# Mutating a nanobody against a Leptonema illini acetyltransferase

Target, acetyltransferase from Leptonema illini: MMQDSEIHLLKRMQKACEEAVLEGYEDAKLSGLCHEGAWECAVERLRGLKPAELLKEWQADEVHPS

Starting nanobody, numbered sequentially along the chain: QVQLVETGGGSVQAGDSLTLSCAASERISRFLYMGWYRQVPGKEREPVAALFSSSGRTNYADSVEGRFTISRDNAKNTMYLRMSSLKPEDTAVYYCAAKLKTPSGRYRAYWGQGTQVTVSS

Predicted complex (target, then binder):
């Protein structure tokens, strides 16, 4: 049975992938690349995501001393 | 934490020149890029100029091409925007921004607090 926390992590990963593509494309366009070059940069940004590091970042964001 | 501090804003007349500075708390060679954005109240921030650290490439918005020049001084960890032939439509709050890669492969944007530039006709 999938837990709500697992679904939450999957949604966060989906959003991280979307952001990588969109931001990678926009940053490349800002640097003056054509559409094809911007697409290549977006793919590189997506492929460069490190899921284990993302998890560490997300867990650190959620943990608070009480 | 990266801190960016803008200085050099002010009020000038159309046709005047003005230079903005952005001092960074990190070595600017570590950023993917540093750049300037501007915002008029009620509108979204728009990019003005960017300087990419590795290639040295610059990019300018069409509306400022030929009038504005972005540059850097690595020794002072400072980026500059030299604005010439200023027009009333250049009136805005100017923000310094920078992007730095994180260990996860994401990029994080850092912003200054902004400096007002007002150009009177």
């Amino acid at each position: 049975m999938m837990q709500d926390s697992e679904i939450h992590l999957l949604k966060r990963m989906q959003k991280a992938c979307e952001e990588a593509v969109l931001e990678g494309y926009e940053d490349a366009k800002l640097s003056g690349l054509c559409h094809e070059g911007a697409w290549e940069c977006a793919v590189e940004r997506l492929r460069g995501l490190k899921p284990a590091e993302l998890l560490k970042e997300w867990q650190a964001d959620e943990v608070h001393p009480s | 934490q990266v801190q960016l501090v803008e200085t050099g804003g002010g009020s000038v007349q159309a046709g005047d020149s003005l230079t903005l500075s952005c001092a960074a708390s990190e070595r600017i060679s570590r950023f993917l890029y540093m750049g300037w954005y501007r915002q008029v109240p009620g509108k979204e921030r728009e990019p003005v100029a960017a300087l990419f650290s590795s290639s040295g490439r610059t990019n300018y918005a069409d509306s400022v091409e030929g009038r504005f020049t972005i540059s850097r001084d690595n020794a002072k960890n400072t980026m500059y925007l030299r604005m010439s032939s200023l027009k009333p439509e250049d009136t805005a709050v100017y923000y310094c921004a920078a992007k730095l890669k994180t260990p996860s492969g994401r990029y994080r944007a850092y912003w200054g607090q902004g400096t007002q530039v007002t150009v009177s006709s």

All structures and outcomes here are computed predictions, not measurements, and real binding may differ.

## Mutant 1

The binder's Phe52, in CDR2, rests against target Leu30 and Ser31. Does asparagine in place of Phe52 do anything to binding at all?

Yes, it weakens predicted binding, so the starting sequence remains the working design. The mutant cannot be placed reliably on the target. A polar amide may be a poor partner for Leu30 in these surroundings.

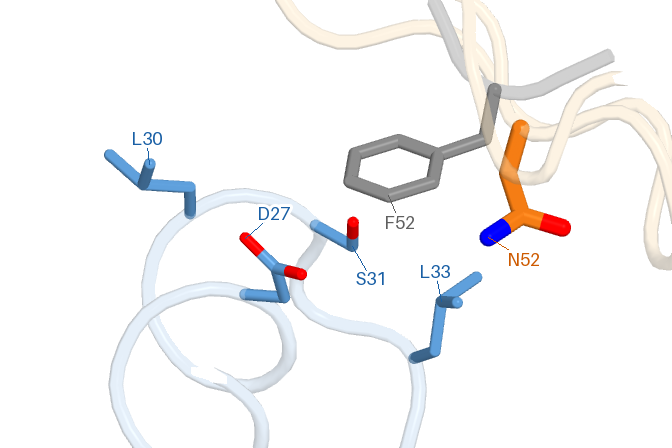
Asparagine (orange) in place of Phe52 (gray), with target Asp27, Leu30, Ser31 and Leu33 (blue). Throughout, dashed lines are the polar contacts of just the one model drawn; the discussion ignores those that don't recur across predictions.

## Mutant 2

In CDR3, the binder's Thr102 hydrogen-bonds to target Glu57. Is aspartate in place of Thr102 good or bad for binding?

Very bad, by the prediction, and the mutation is dropped. No dependable bound structure emerges. The likely cause is repulsion between the new negative charge and Glu57.

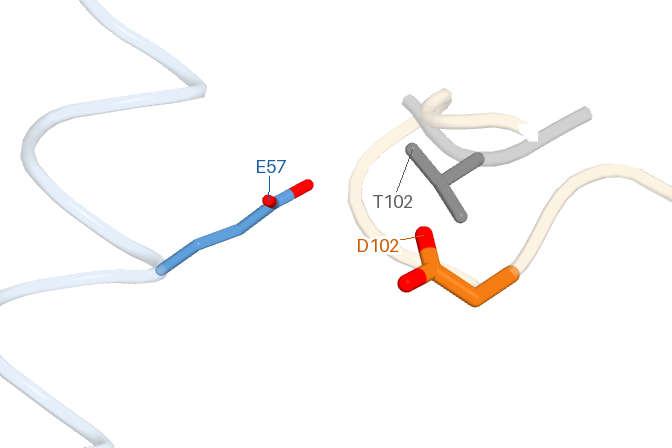
Aspartate in place of Thr102, overlaid on the working design's pose, with target Glu57.

## Mutant 3

Tyr107 of the binder's CDR3 lies against target Arg45. Does arginine in place of Tyr107 make the binder stick better?

No, predicted binding is far worse, and tyrosine stays. The new contacts are uncertain, but an aromatic ring is a good partner for arginine's flat, charged end, whereas a second arginine would probably repel it.

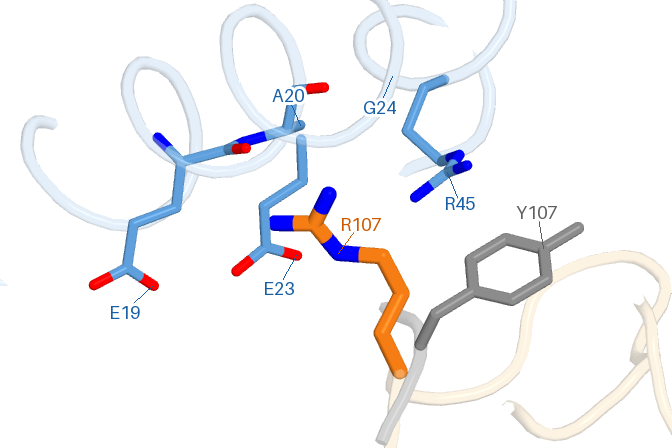
Arginine in place of Tyr107, overlaid on the earlier pose, with target Glu19, Glu23 and Arg45.

## Mutant 4

The binder's Lys99, in CDR3, presses against target Asp27 and forms a salt bridge with it, while lying near the target's positive Arg45. In which direction does proline in place of Lys99 shift affinity?

Downward: expected affinity drops sharply, so lysine is retained. How the mutant would dock is unclear. Proline cannot form the salt bridge, and its rigid backbone may also reshape the start of the loop.

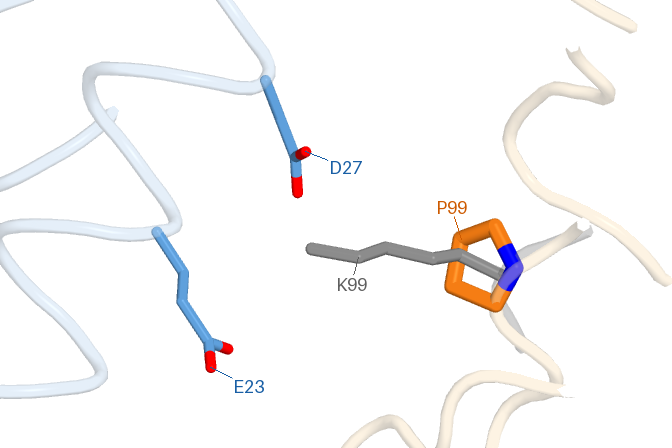
Proline in place of Lys99, overlaid on the earlier pose, with target Glu23 and Asp27.

## Mutant 5

Ala50 in the binder's CDR2 touches target Leu30. Does glycine in place of Ala50 strengthen or weaken the complex?

It weakens the modelled complex and is not kept. The binding arrangement becomes uncertain. Losing the methyl group probably leaves Leu30 less well covered, and glycine may loosen the backbone too.

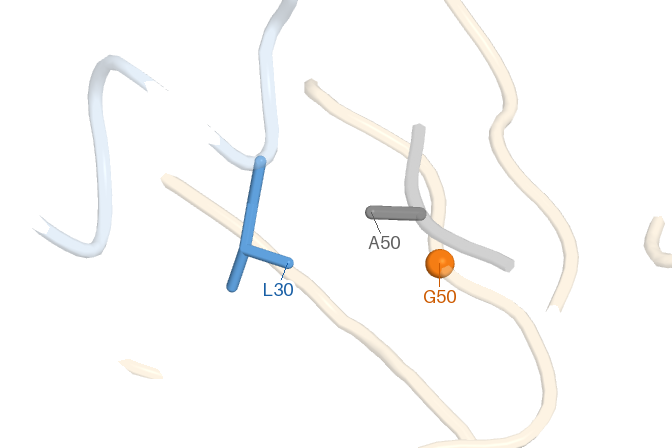
Glycine in place of Ala50, with target Leu30.

## Mutant 6

The binder's Arg106, in CDR3, forms salt bridges with target Glu19 and Glu57 and leans on target Leu54. Does asparagine in place of Arg106 affect binding at all?

Yes, it greatly weakens predicted binding, and arginine stays. No reliable placement is found. Asparagine is uncharged and probably too short to span the two glutamates while covering Leu54.

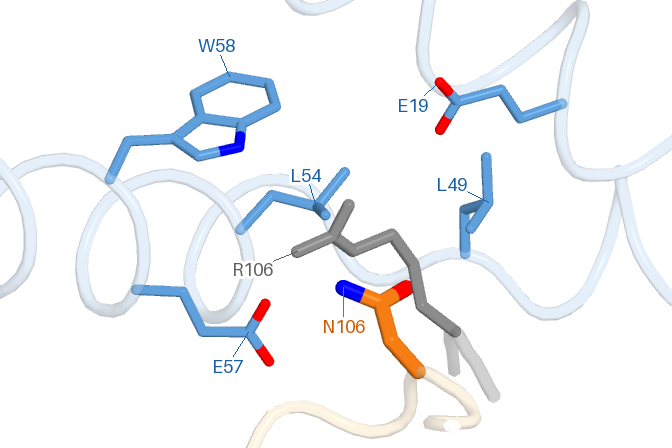
Asparagine in place of Arg106, overlaid on the earlier pose, with target Glu19, Leu54 and Glu57.

## Mutant 7

Gly105 in the binder's CDR3 only grazes target Gly48 and Leu49. Is tyrosine in place of Gly105 good or bad for binding?

It is predicted to be very bad and is discarded. The mutant has no clear bound position. There may be no room for a ring here, or the loop may need a backbone bend that glycine makes most easily.

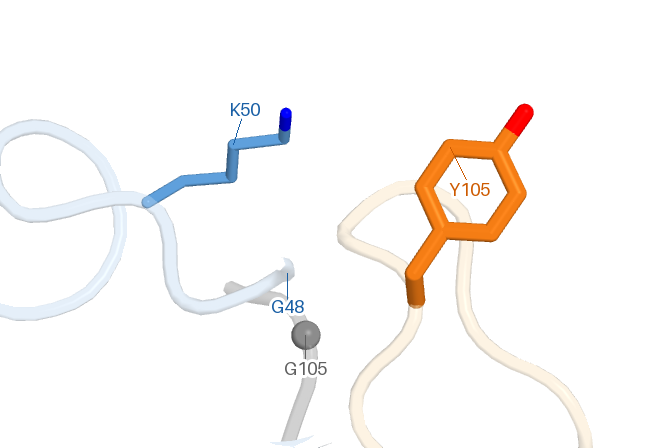
Tyrosine in place of Gly105, overlaid on the earlier pose, with target Gly48 and Lys50.

## Mutant 8

The binder's Ser104, in CDR3, makes a backbone-to-backbone hydrogen bond with target Lys50. It also nestles against target Glu53 and Leu54 and hydrogen-bonds to target Glu57. Does leucine in place of Ser104 help the binder stick?

No, computed binding is much worse, so serine remains. Leucine's contacts cannot be assigned. Its side chain cannot hydrogen-bond, and its bulk may push the two backbones apart.

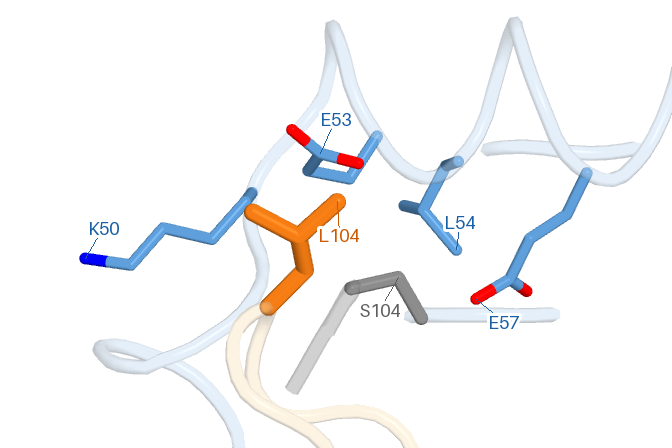
Leucine in place of Ser104, overlaid on the earlier pose, with target Lys50, Glu53, Leu54 and Glu57.

## Mutant 9

The binder's Ala50 offers target Leu30 a methyl side chain. Which way does phenylalanine in place of Ala50 move affinity?

Upward: predicted affinity rises, and this mutant becomes the working design. Phe50 also sits against Leu30 and probably buries more of its hydrophobic surface. That fits the order at this position, with glycine below alanine and phenylalanine above it.

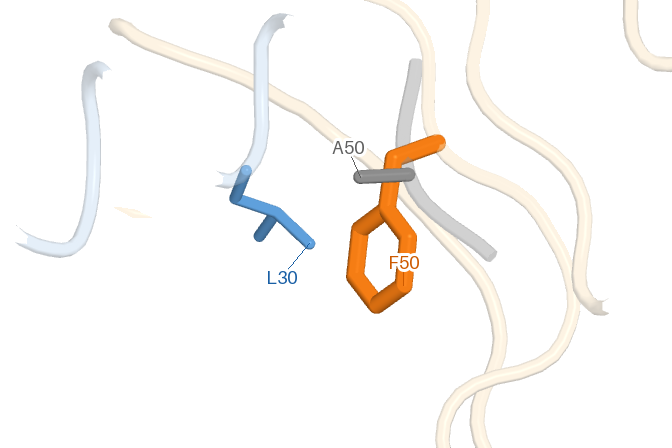
Phenylalanine in place of Ala50, with target Leu30.

## Mutant 10

With Phe50 present, the binder's Tyr107 still rests on target Arg45. Does glutamine in place of Tyr107 strengthen or weaken the complex?

It weakens the predicted complex severely and is set aside. The docking is unresolved. Since glutamine is uncharged, repulsion cannot explain this result, which points to the missing ring as a problem shared with the arginine mutant.

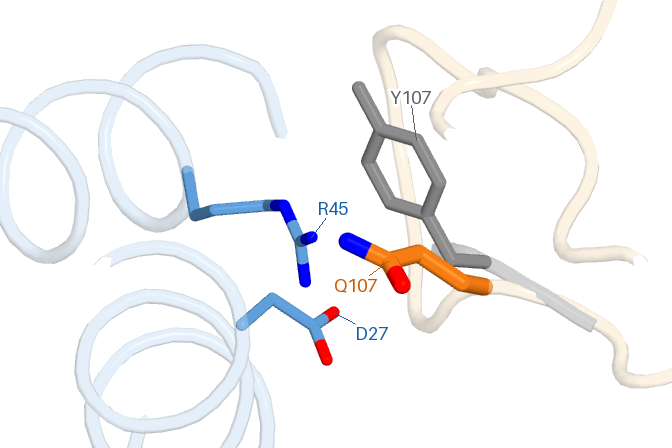
Glutamine in place of Tyr107, overlaid on the earlier pose, with target Asp27 and Arg45.

## Mutant 11

The binder's Phe52 continues to cover target Leu30 and Ser31. Does serine in place of Phe52 make any difference to binding?

Not really: it is about neutral in the prediction, and the working design keeps Phe52. Ser52 only brushes target Ser31. Elsewhere, binder Arg57 and Asn59 gain contact with target Gly32, and Asn59 gains a hydrogen bond to the backbone of target Lys29.

These gains may offset the lost ring. Phe50 may also make that ring less necessary than when asparagine was tried, but the two mutants differ in both side chain and background, so the cause is not isolated.

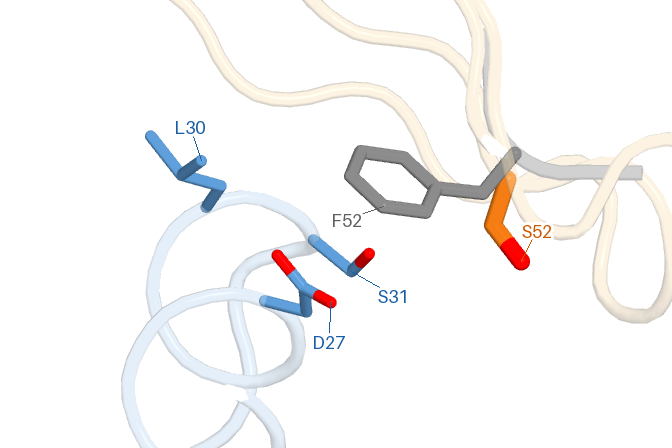
Serine in place of Phe52, with target Asp27, Leu30 and Ser31.

## Mutant 12

In CDR1, the binder's Leu32 lies against target Asp27. Is phenylalanine in place of Leu32 good or bad for binding?

Good, according to the prediction, and Phe32 joins Phe50 in the working design. The ring touches the same Asp27, so the contacts do not explain the gain. Its broader surface may simply fill the space better.

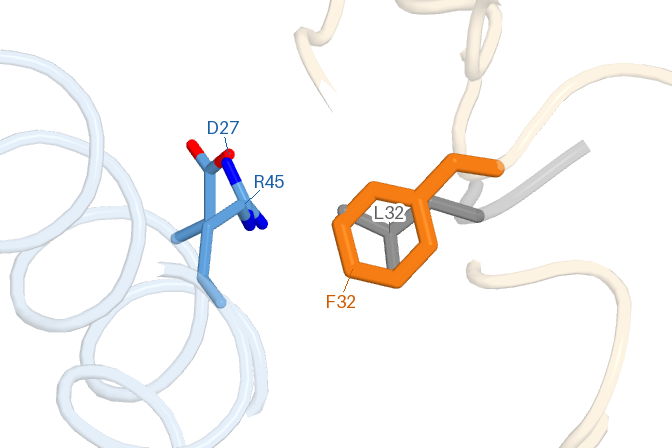
Phenylalanine in place of Leu32, with target Asp27 and Arg45.

## Mutant 13

The binder's Thr102 still hydrogen-bonds to target Glu57. Does leucine in place of Thr102 make the binder hold on better?

Yes, it improves predicted binding, and Leu102 is carried forward. Leucine gives up the hydrogen bond and scarcely reaches Glu57, leaving the gain unexplained by its contacts. The bond may be dispensable because binder Ser104 and Arg106 also engage Glu57. This supports the idea that aspartate's problem here is its charge.

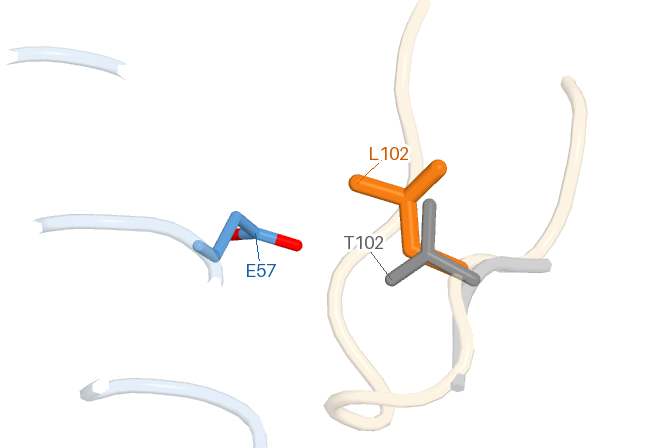
Leucine in place of Thr102, with target Glu57.

## Mutant 14

The working design now carries Phe32, Phe50 and Leu102, with its Tyr107 against target Arg45. In which direction does isoleucine in place of Tyr107 shift affinity?

Steeply downward, as modelled, so tyrosine is kept. Ile107 still touches Arg45, but binder Lys99 loses a salt bridge that it makes with target Glu23 in the working design. Lys99 is also no longer close to Arg45, though any relief from repulsion appears insufficient. A branched hydrophobic side chain seems a poor substitute for the flat ring among these charged residues.

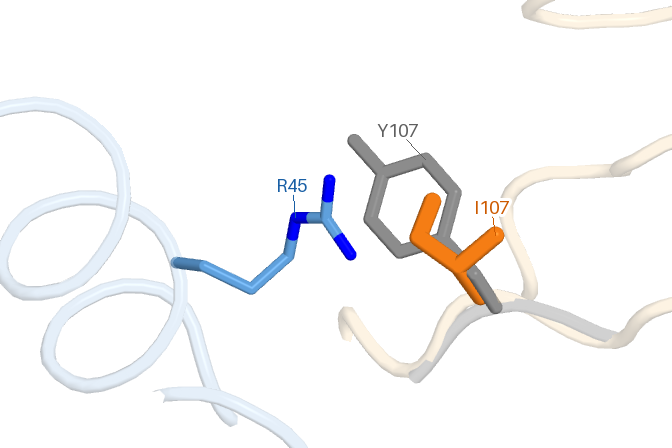
Isoleucine in place of Tyr107, with target Arg45.

## Mutant 15

The binder's Ser104 remains tucked against target Glu53 and Leu54, hydrogen-bonded to target Glu57 and the backbone of target Lys50. Does tyrosine in place of Ser104 strengthen or weaken the complex?

It greatly weakens the computed complex, and serine stays. No trustworthy arrangement results. Tyrosine has a hydroxyl too, but carries it much farther from the backbone. As with leucine, size is the likely obstacle.

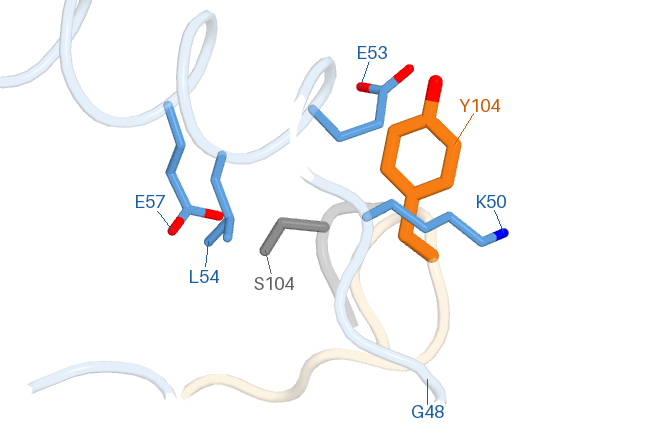
Tyrosine in place of Ser104, overlaid on the earlier pose, with target Lys50, Glu53, Leu54 and Glu57.

## Mutant 16

The binder's Gly105 now makes glancing contact with target Arg45, Gly48 and Leu49. Does phenylalanine in place of Gly105 do anything to binding?

Yes, predicted binding becomes far weaker, and glycine is retained. The bound geometry is in doubt. Both aromatic replacements fare badly, which suggests a tight space or a need for glycine's flexibility, without distinguishing the two.

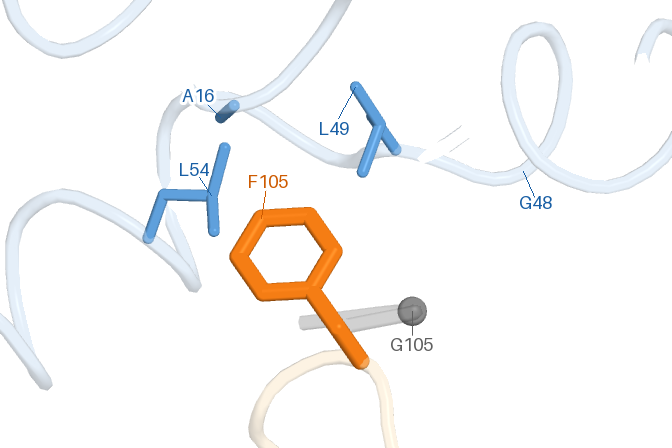
Phenylalanine in place of Gly105, with target Ala16, Gly48, Leu49 and Leu54.

## Mutant 17

The binder's Arg106 still pairs with target Glu19 and Glu57 while lying on target Leu54. Is glycine in place of Arg106 good or bad for binding?

It is expected to be very bad, and the working design is unchanged. The mutant cannot be positioned with any certainty. Glycine has no side chain to clash, so this result and the asparagine one probably both reflect the loss of arginine's charge and reach.

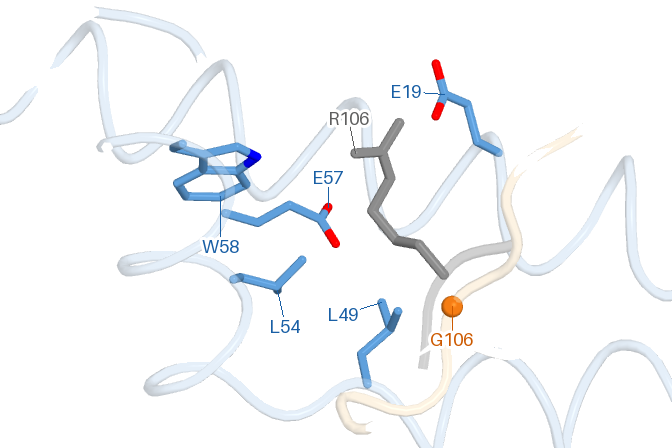
Glycine in place of Arg106, overlaid on the earlier pose, with target Glu19, Leu54 and Glu57.

## Mutant 18

The binder's Tyr107 still lies against target Arg45. Now that the binder has Phe32 and Leu102, does glutamine in place of Tyr107 make it stick better?

No, modelled binding is again far worse, and the mutation is rejected. Gln107 hydrogen-bonds to target Glu23 and Arg45 and rests against Glu23. Binder Phe32 trades target Asp27 for Arg45, while binder Phe52 gains contact with Asp27. The binder's framework residue Pro47 loses touch with target Leu30, and its Lys99 loses the salt bridge to Glu23. The new hydrogen bonds apparently cannot make up for the missing ring and the disturbed contacts.

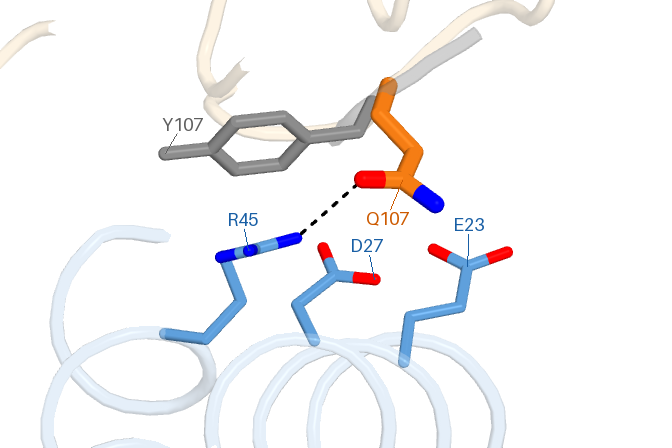
Glutamine in place of Tyr107, with target Glu23, Asp27 and Arg45.

## What this target wants from a binder

The best design combines phenylalanine in place of Leu32, phenylalanine in place of Ala50 and leucine in place of Thr102. It is predicted to bind far better than the starting nanobody, with a confidently modelled interface.

Its sequence: QVQLVETGGGSVQAGDSLTLSCAASERISRFFYMGWYRQVPGKEREPVAFLFSSSGRTNYADSVEGRFTISRDNAKNTMYLRMSSLKPEDTAVYYCAAKLKLPSGRYRAYWGQGTQVTVSS

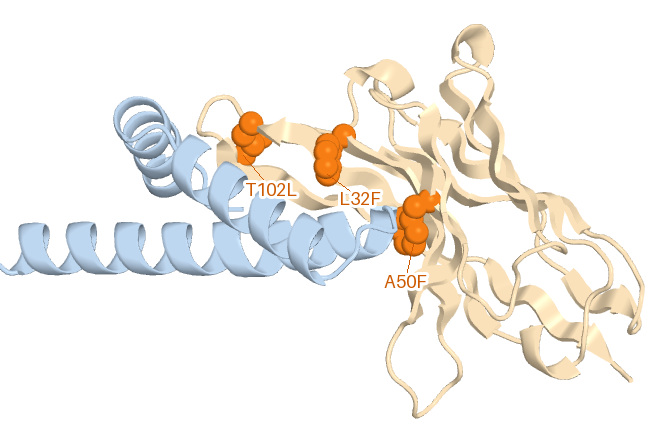
The whole final complex, with the target pale blue, the binder pale orange and its Phe32, Phe50 and Leu102 side chains as orange spheres.

Along the target helix bearing Asp27, Leu30 and Ser31, the predictions favor broad aromatic cover, with phenylalanine at binder positions 32 and 50. The binder's Tyr33, Pro47 and Phe52 also surround Leu30, while its Arg57 and Asn59 hydrogen-bond to the target backbone. Position 52 tolerates serine when Phe50 is present.

In the binder's CDR3, the predictions favor long, positive side chains facing the target's acids: Lys99 for Glu23 and Asp27, and Arg106 for Glu19 and Glu57. They also favor tyrosine at 107 against target Arg45, a small hydrogen-bonding serine at 104 and glycine at 105. At 102, leucine is preferred to threonine despite the lost hydrogen bond.

In the binder, the predictions argue against bulk at 104 or 105, negative charge at 102, proline at 99, glycine at 50 and, at least alongside Ala50, asparagine at 52. Every replacement tried for Arg106 or Tyr107 sharply lowers predicted binding, even one that adds hydrogen bonds.